Editing a nanobody against the methyltransferase RsmD

The target is 16S rRNA (guanine(966)-N(2))-methyltransferase RsmD from Bacillales: MRVISGSRKGTSLKSLPGTSTRPTSDKVKESVFNKIGPYFDGGTVVELFGGSGSIAIEALSRGMEQAIVFEKNPKACAIIKANAEKCRMEECLLIEKRDARQAAAVLKSKEVSIDLLFVDPPYATVEYYDVIKDVIAQGVVAENATIICEHDKHIDLPEHYDTYSQISSAIYGSTAITIYKKRG

The starting nanobody, numbered sequentially along its chain, is: QVQLVESGGGLVQAGGSLRLSCAASGFTSSTPNTHWYRQAPGKEREWVAAIITIPGSTHYADSVKGRFTISRDNAKNTVYLQMNSLKPEDTAVYYCNVREFYLGRRTEQYWGQGTQVTVSS

Backbone model:
Amino acid sequence: MRVISGSRKGTSLKSLPGTSTRPTSDKVKESVFNKIGPYFDGGTVVELFGGSGSIAIEALSRGMEQAIVFEKNPKACAIIKANAEKCRMEECLLIEKRDARQAAAVLKSKEVSIDLLFVDPPYATVEYYDVIKDVIAQGVVAENATIICEHDKHIDLPEHYDTYSQISSAIYGSTAITIYKKRG
Amino acid sequence: QVQLVESGGGLVQAGGSLRLSCAASGFTSSTPNTHWYRQAPGKEREWVAAIITIPGSTHYADSVKGRFTISRDNAKNTVYLQMNSLKPEDTAVYYCNVREFYLGRRTEQYWGQGTQVTVSS
């Protein structure tokens, strides 16, 4: 996989073992960022269930100012670190080595406001997406923030998380991308 | 006390050049991130360019790529926007926006008062 656009365009990124096929991942990433960006005027991106950190790194490459990536797996954290170092982003990407479901409390204690939230749990269960309720309830989601959920196309996510409503849902093979924004 | 002063605006003919300055003082961070925004009469404020200290990058809106260059003089604590090949569509009040950045913390934003750029046909 690679950085598609921005200041680090074309940089190759390491992936986790056992994720041998990538063609739809790069195309999905390009499609999502074209829809929500394609470039950003700063702010904070949070990636829950970080994996390789490719989403956070792409957002930083396209103009986000800091990234916070939640990942509990030590091997995944090492890959995120290596990818961030390769992109020279080690001082603007923070790895929180813990279960992403703890994100609300961690972000609250740091007084961080989320401008861009990515949620892509390792298993196709709706309960993992409940972290969205928690971060909204703790008041750590910026009013103009965008929430992006990557999920199995057969999972139906709620139409609303509090005042945030689905504004887009698109299918890419077996994967769906659902985007939430605050209703005005 | 944080203060930002934009300067360098003025009237210029189409095809001409201007250099805007954003002089900053009172920040606790030695290397804040700096953005330029602009607002034409009756329009929404639009992002123009940024210089991001970490990871060390510059970013531009598509409408100004290849014509505008953002740079920083650390000795003067000043950020510049060099604007070349100016068009009447570039006419706006230009604002400097400076953000104090520390990883894992809330970013604080500060705005200057603006400097007028007018590009005549």
């Amino acid at each position: 996989m690679r950085v598609i656009s921005g200041s680090r365009k074309g940089t190759s990124l390491k992936s986790l073992p056992g994720t041998s096929t990538r063609p739809t991942s790069d195309k999905v990433k390009e499609s999502v960022f074209n829809k929500i960006g394609p470039y950003f005027d700063g702010g904070t991106v949070v990636e829950l269930f970080g994996g390789s950190g490719s989403i956070a790194i792409e957002a930083l490459s396209r103009g986000m100012e800091q990234a916070i990536v939640f990942e509990k797996n030590p091997k995944a954290c090492a890959i995120i670190k290596a990818n961030a170092e390769k992109c020279r982003m080690e001082e603007c990407l923070l790895i929180e080595k813990r279960d992403a479901r703890q994100a609300a409390a961690v972000l609250k204690s740091k007084e961080v406001s989320i401008d861009l939230l990515f949620v892509d749990p390792p298993y196709a269960t709706v309960e993992y997406y409940d972290v969205i309720k928690d971060v909204i309830a703790q008041g750590v989601v910026a009013e103009n923030a965008t929430i992006i959920c990557e999920h199995d196309k057969h999972i139906d996510l709620p139409e609303h998380y509090d005042t945030y409503s689905q504004i887009s849902s698109a299918i890419y093979g077996s994967t769906a991308i659902t985007i939430y924004k605050k209703r005005g | 006390q944080v203060q930002l002063v934009e300067s360098g605006g003025g009237l210029v003919q189409a095809g001409g050049s201007l250099r805007l300055s954003c002089a900053a003082s009172g920040f606790t961070s030695s290397t804040p991130n700096t953005h330029w925004y602009r607002q034409a009469p009756g329009k929404e404020r639009e992002w123009v360019a940024a210089i991001i200290t970490i990871p060390g990058s510059t970013h531009y809106a598509d409408s100004v790529k290849g014509r505008f260059t953002i740079s920083r003089d650390n000795a003067k604590n000043t950020v510049y926007l060099q604007m070349n090949s100016l068009k009447p569509e570039d006419t706006a009040v230009y604002y400097c926006n400076v953000r104090e950045f520390y990883l894992g913390r809330r970013t604080e934003q500060y705005w200057g008062q603006g400097t007028q750029v007018t590009v005549s046909s």

All structures and outcomes here are computational predictions, and none has been tested experimentally.

What does the edit R106G, in the nanobody's CDR3, do in the first trial? The variant ranks far lower than the parent, meaning the best design so far, which here is the starting one. Binder R106 lies against target E111, whereas the glycine variant cannot be placed reliably on the target. Glycine removes a positive side chain beside an acidic one and frees the backbone, and either change could be responsible.

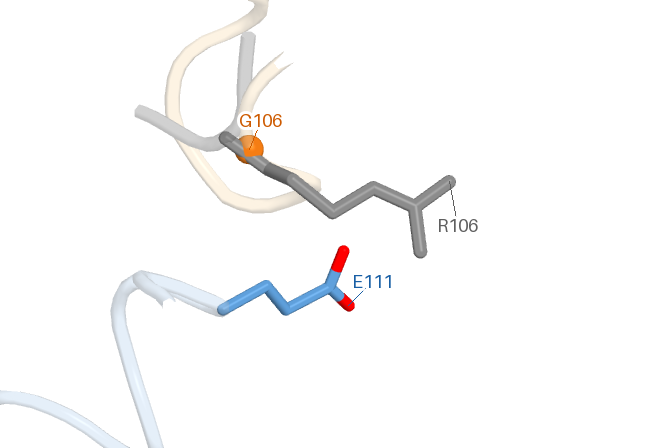
R106G near target E111, overlaid on the parent's pose, with the old side chain gray, the new one orange and target residues blue. Only one of the repeated predictions is pictured each time, with dashes for its possible hydrogen bonds; the text goes by what most predictions agree on, which may be fewer bonds.

How does F101K, also in CDR3, fare? It is predicted to destabilize the complex severely. In the parent, the phenylalanine ring rests against target Q66 and C92, but with lysine no dependable binding arrangement emerges. A flexible, charged chain is probably a poor substitute for a broad, nonpolar ring at this spot.

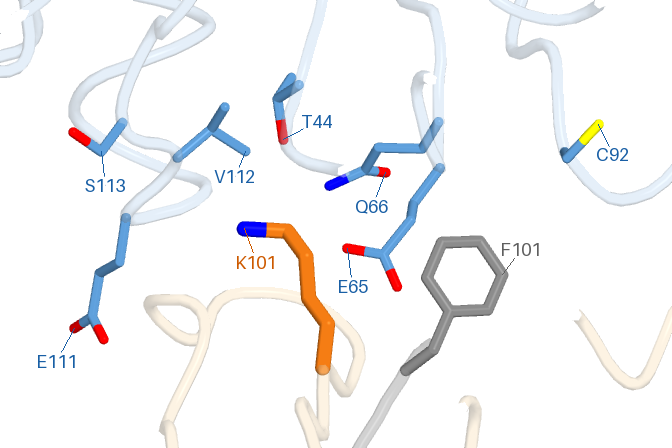
F101K overlaid on the parent's pose, with target residues including E65, Q66 and C92.

What follows from G104E in the same loop? The modelled interface deteriorates sharply. Binder G104 forms a backbone hydrogen bond to target Q66, in a strand, and the glutamate variant has no trustworthy placement. Glycine allows close approach and unusual backbone angles, so an added side chain may crowd the target or bend the loop out of position.

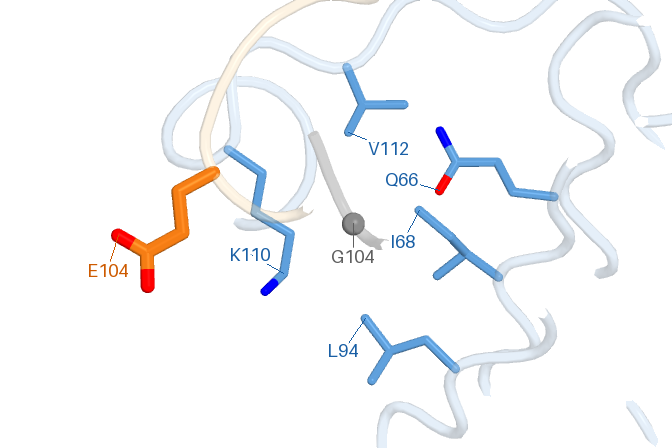
G104E overlaid on the parent's pose, near target Q66, I68, L94, K110 and V112.

How does F101H compare with the parent? It ranks far lower. The phenylalanine's contacts with target Q66 and C92 give way to an uncertain complex. Histidine keeps a flat ring but is smaller and more polar. Taken with the lysine result, this suggests that the position needs nonpolar bulk as well as shape.

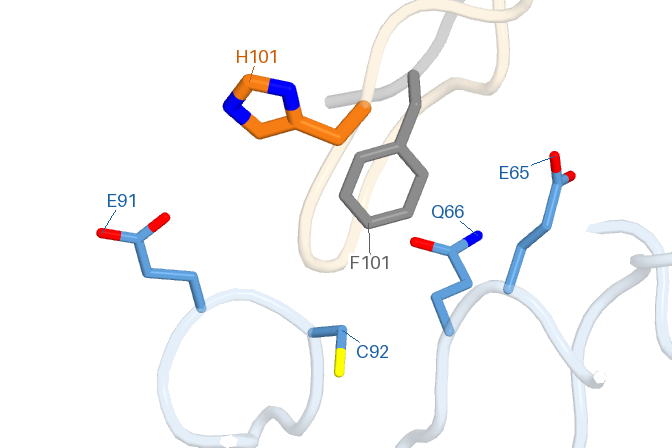
F101H beside target E65, Q66, E91 and C92.

What is the effect of R99Y in CDR3? The prediction is a large destabilization of the complex. Binder R99 forms a salt bridge with target E65 and a hydrogen bond to the backbone of target D41, while the tyrosine variant's position on the target is unresolved. Tyrosine can hydrogen bond, but it lacks the positive charge that probably anchors arginine between these acidic loops.

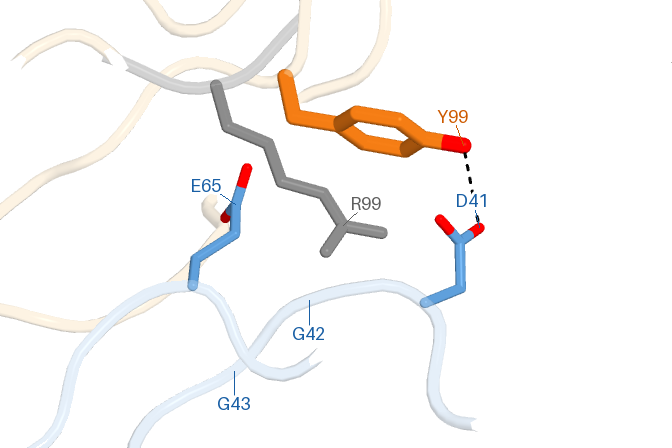
R99Y with target D41, G42, G43 and E65.

What happens with Y102K in CDR3? The variant ranks higher and becomes the parent. Tyrosine and lysine alike only graze target Q66, so direct contact does not explain the gain. Elsewhere, binder R105 now leans against target K110, despite their shared positive charge. The edit may act through the loop's shape or overall charge.

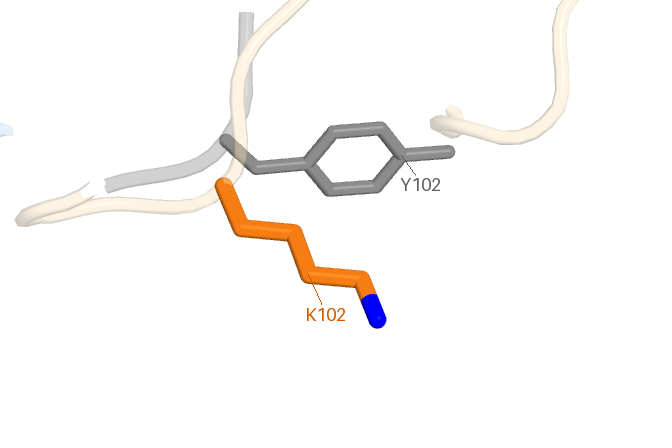
Y102K, with no target residue near enough to be drawn.

How does the new parent respond to G104S? Its modelled interface deteriorates greatly, and the edit is dropped. The parent has the backbone hydrogen bond from G104 to target Q66, but the serine variant yields no credible complex. Since small, neutral serine fares as badly as glutamate, the likely requirement is glycine itself, for its compactness or its backbone freedom.

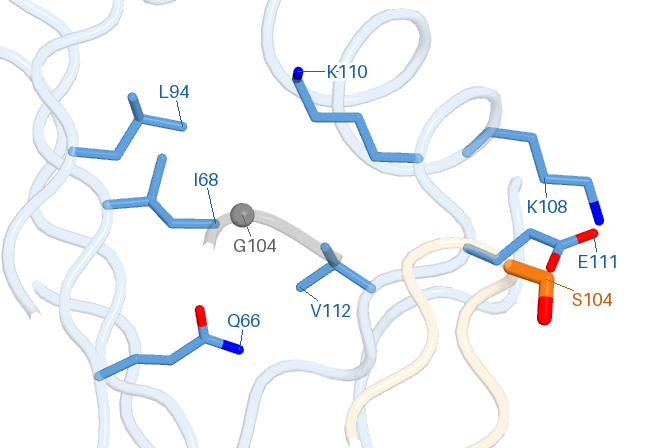
G104S overlaid on the parent's pose, with target residues including Q66, I68 and L94.

Where does R105L, in CDR3, rank? It ranks lower than the parent. Leucine keeps the backbone hydrogen bond to target Q66 but loses arginine's contact with target K110, and binder P55 parts from target R8. Removing the like-charge pairing therefore brings no net benefit. Arginine's long, polar side chain may simply suit this lysine-bearing edge better.

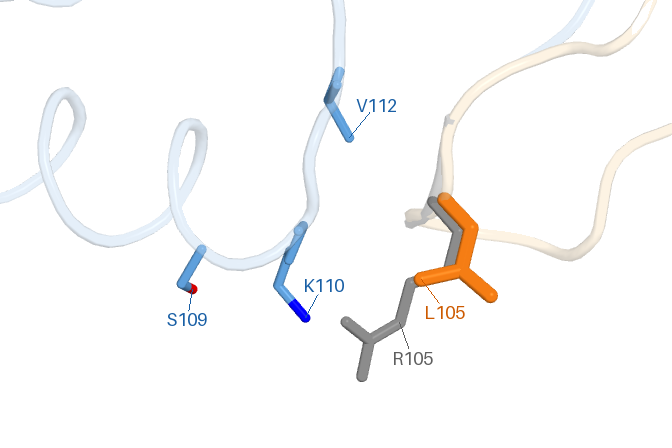
R105L near target S109, K110 and V112.

What comes of I52F in CDR2? It is predicted to stabilize the complex and is carried forward. Isoleucine touches target E65, while phenylalanine reaches target G63 as well. Glycine leaves the target's backbone exposed, and a flat ring is plausibly a good cover for it. Binder P55 also gains contact with target C92, while binder R105 moves away from target K110.

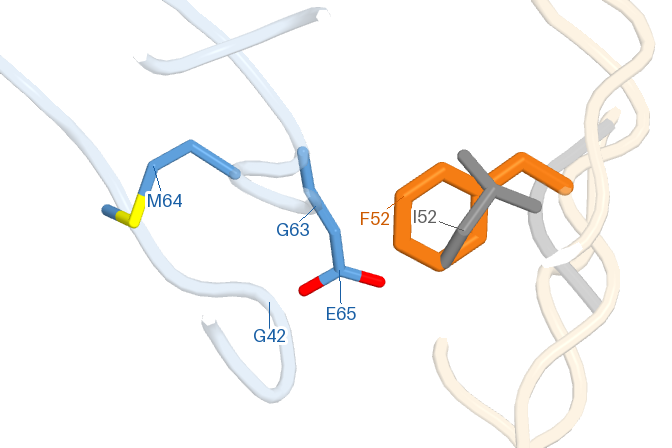
I52F with target G42, G63, M64 and E65.

What does T107I do in CDR3? The modelled interface improves, so this edit joins the parent. Threonine only brushes target Q66, whereas isoleucine sits against both Q66 and G43. It keeps threonine's branched shape but is larger and nonpolar, which probably lets it fill the space beside another target glycine. Binder R105 returns to target K110, while binder P55 and F101 both lose contact with target C92.

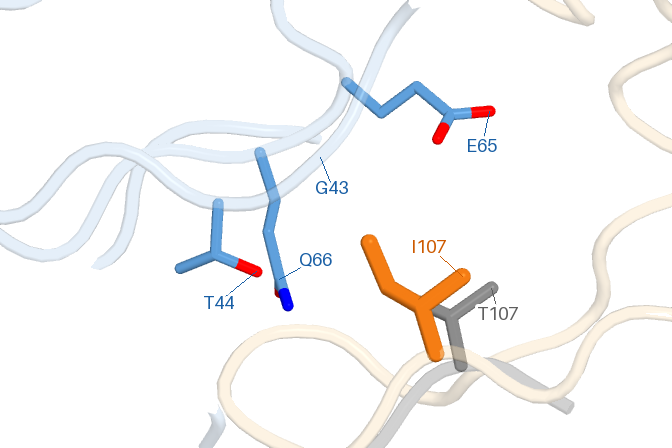
T107I with target G43, T44, E65 and Q66.

What does R106G do when made in the current parent? It again ranks far lower. Here the arginine has only marginal contact with target K110 and E111, yet without it the nanobody has no reliable placement. Such light contact hardly explains so large an effect, and keeping the CDR3 backbone in shape may be the more important role.

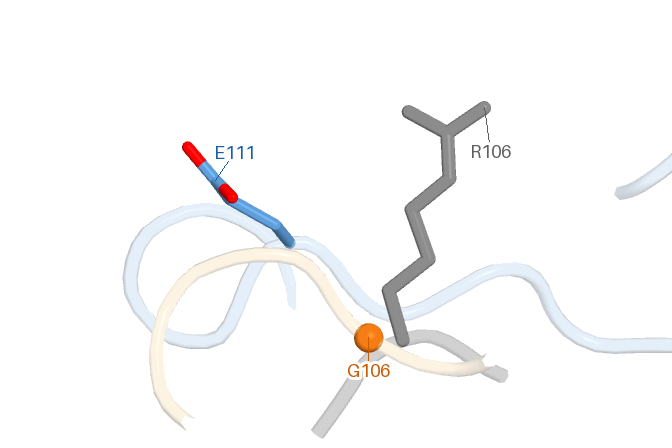
R106G overlaid on the parent's pose, near target E111.

How does L103M in CDR3 turn out? It is predicted to destabilize the complex greatly. Binder L103 nestles against target E91, C92, L93 and L94, where a loop runs into a strand, and the methionine variant's binding mode is uncertain. Both side chains are nonpolar, so the site probably depends on leucine's compact, branched shape, which the longer and more flexible methionine cannot copy.

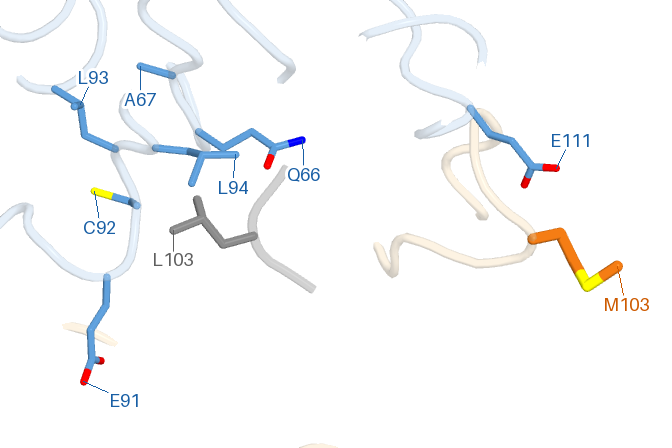
L103M overlaid on the parent's pose, with target residues including E91, C92, L93 and L94.

What is the result of S57A in CDR2? The ranking is essentially unchanged, and the parent keeps its serine. Either residue makes only glancing contact with target S7, so the hydroxyl appears to contribute little at this edge of the interface.

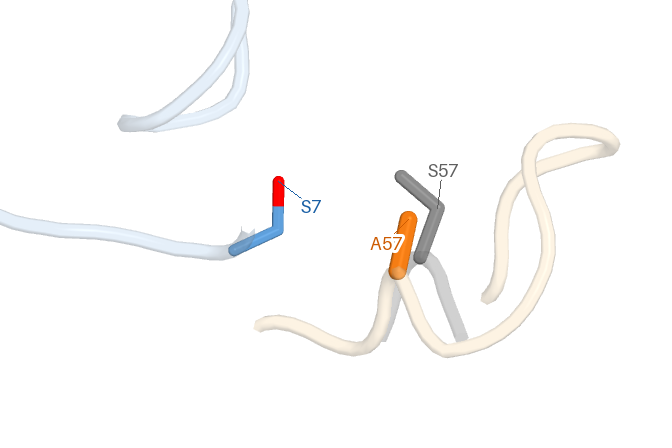
S57A beside target S7.

How does I54A, also in CDR2, affect the design? The variant ranks higher and is adopted as the parent. Isoleucine touches target C92, whereas alanine makes no lasting contact with the target. Meanwhile, framework residue Y37 of the binder gains close packing against target D41. Trimming the side chain may let the nanobody settle better onto that acidic loop, although the contacts do not establish this.

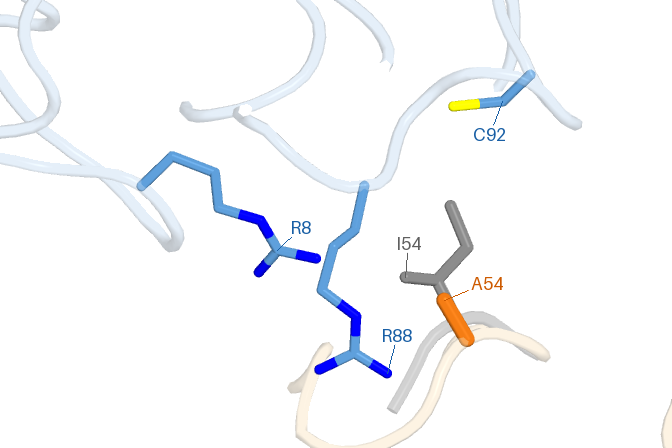
I54A with target R8, R88 and C92.

What happens when I107T restores the original residue in CDR3? The modelled interface deteriorates markedly, so isoleucine stays. Threonine does not maintain the contacts with target G43 and Q66. Binder Y37 also loses its packing against target D41, and binder F101 its contact with target E65. Isoleucine thus seems to brace neighbouring parts of the interface as well as filling its own site.

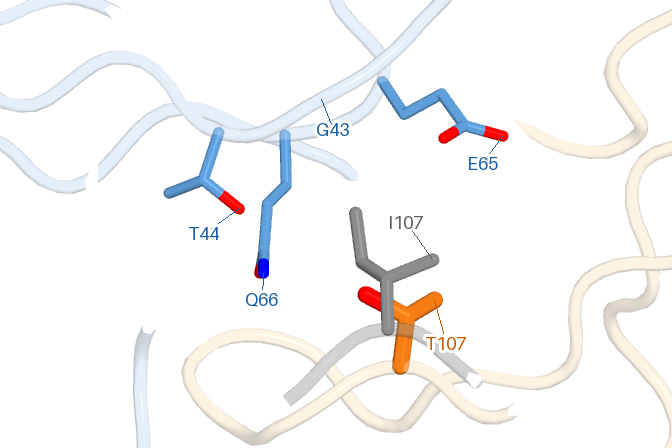
I107T with target G43, T44, E65 and Q66.

What does F52S in CDR2 bring? A large destabilization is predicted, and the parent is retained. Phenylalanine covers target G63 and E65, while serine keeps no consistent contact with the target. Phenylalanine outranks both isoleucine and serine here, which points to a need for a broad, nonpolar surface.

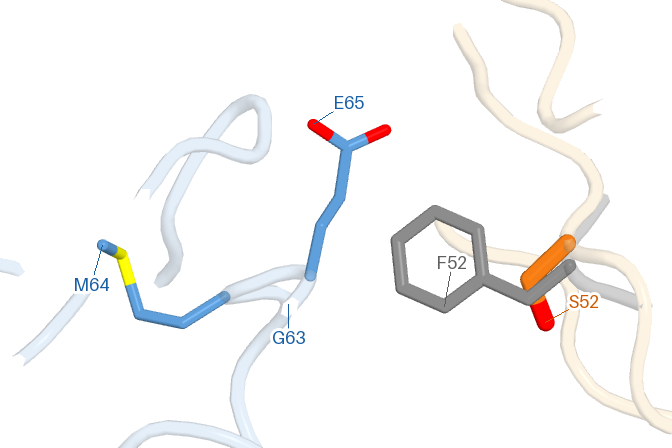
F52S with target G63, M64 and E65.

The best design overall carries I52F, I54A, Y102K and T107I. It ranks far higher than the starting nanobody, and its interface is predicted with confidence.

Its sequence is: QVQLVESGGGLVQAGGSLRLSCAASGFTSSTPNTHWYRQAPGKEREWVAAIFTAPGSTHYADSVKGRFTISRDNAKNTVYLQMNSLKPEDTAVYYCNVREFKLGRRIEQYWGQGTQVTVSS

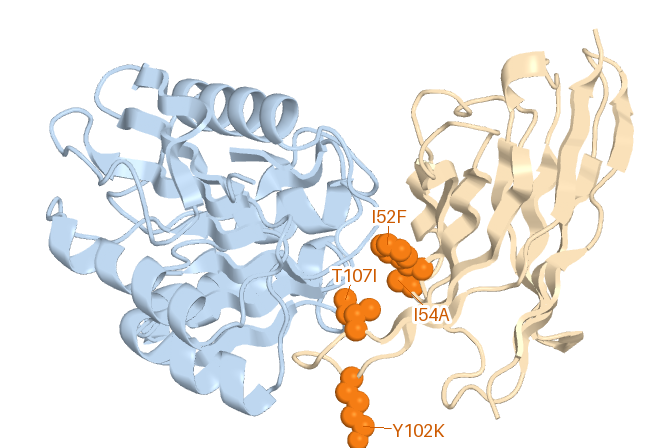
The whole final complex, with the target pale blue, the binder pale orange and the side chains that differ from the start shown as orange spheres.

The predictions favor a binder that meets target D41 and E65 with hydrogen bond donors and a positive charge. Binder R99 bridges the two, and tyrosine does not replace it. Binder N33 and H35 hydrogen bond to E65, Y37 hydrogen bonds to D41, and H35 and W47 lie against D41, although these positions are not varied in the trials.

Around that polar centre, the predictions favor well-fitted nonpolar side chains: phenylalanine at binder position 52 over target G63 and E65, phenylalanine at 101 against target E65 and Q66, leucine at 103 along target E91 to L94, and isoleucine at 107 against target G43 and Q66. They also favor glycine at binder position 104, whose backbone bonds to target Q66 as that of R105 does, and arginines at 105 and 106, beside target K110 and E111. At the margins, alanine is preferred to isoleucine at binder position 54 and lysine to tyrosine at 102, while serine and alanine serve equally at 57.

The changes to avoid, by these predictions, are smaller or more polar residues at binder positions 52, 101 and 107, loss of the charge at 99, a side chain at 104, leucine at 105, glycine at 106, and even the mild swap to methionine at 103.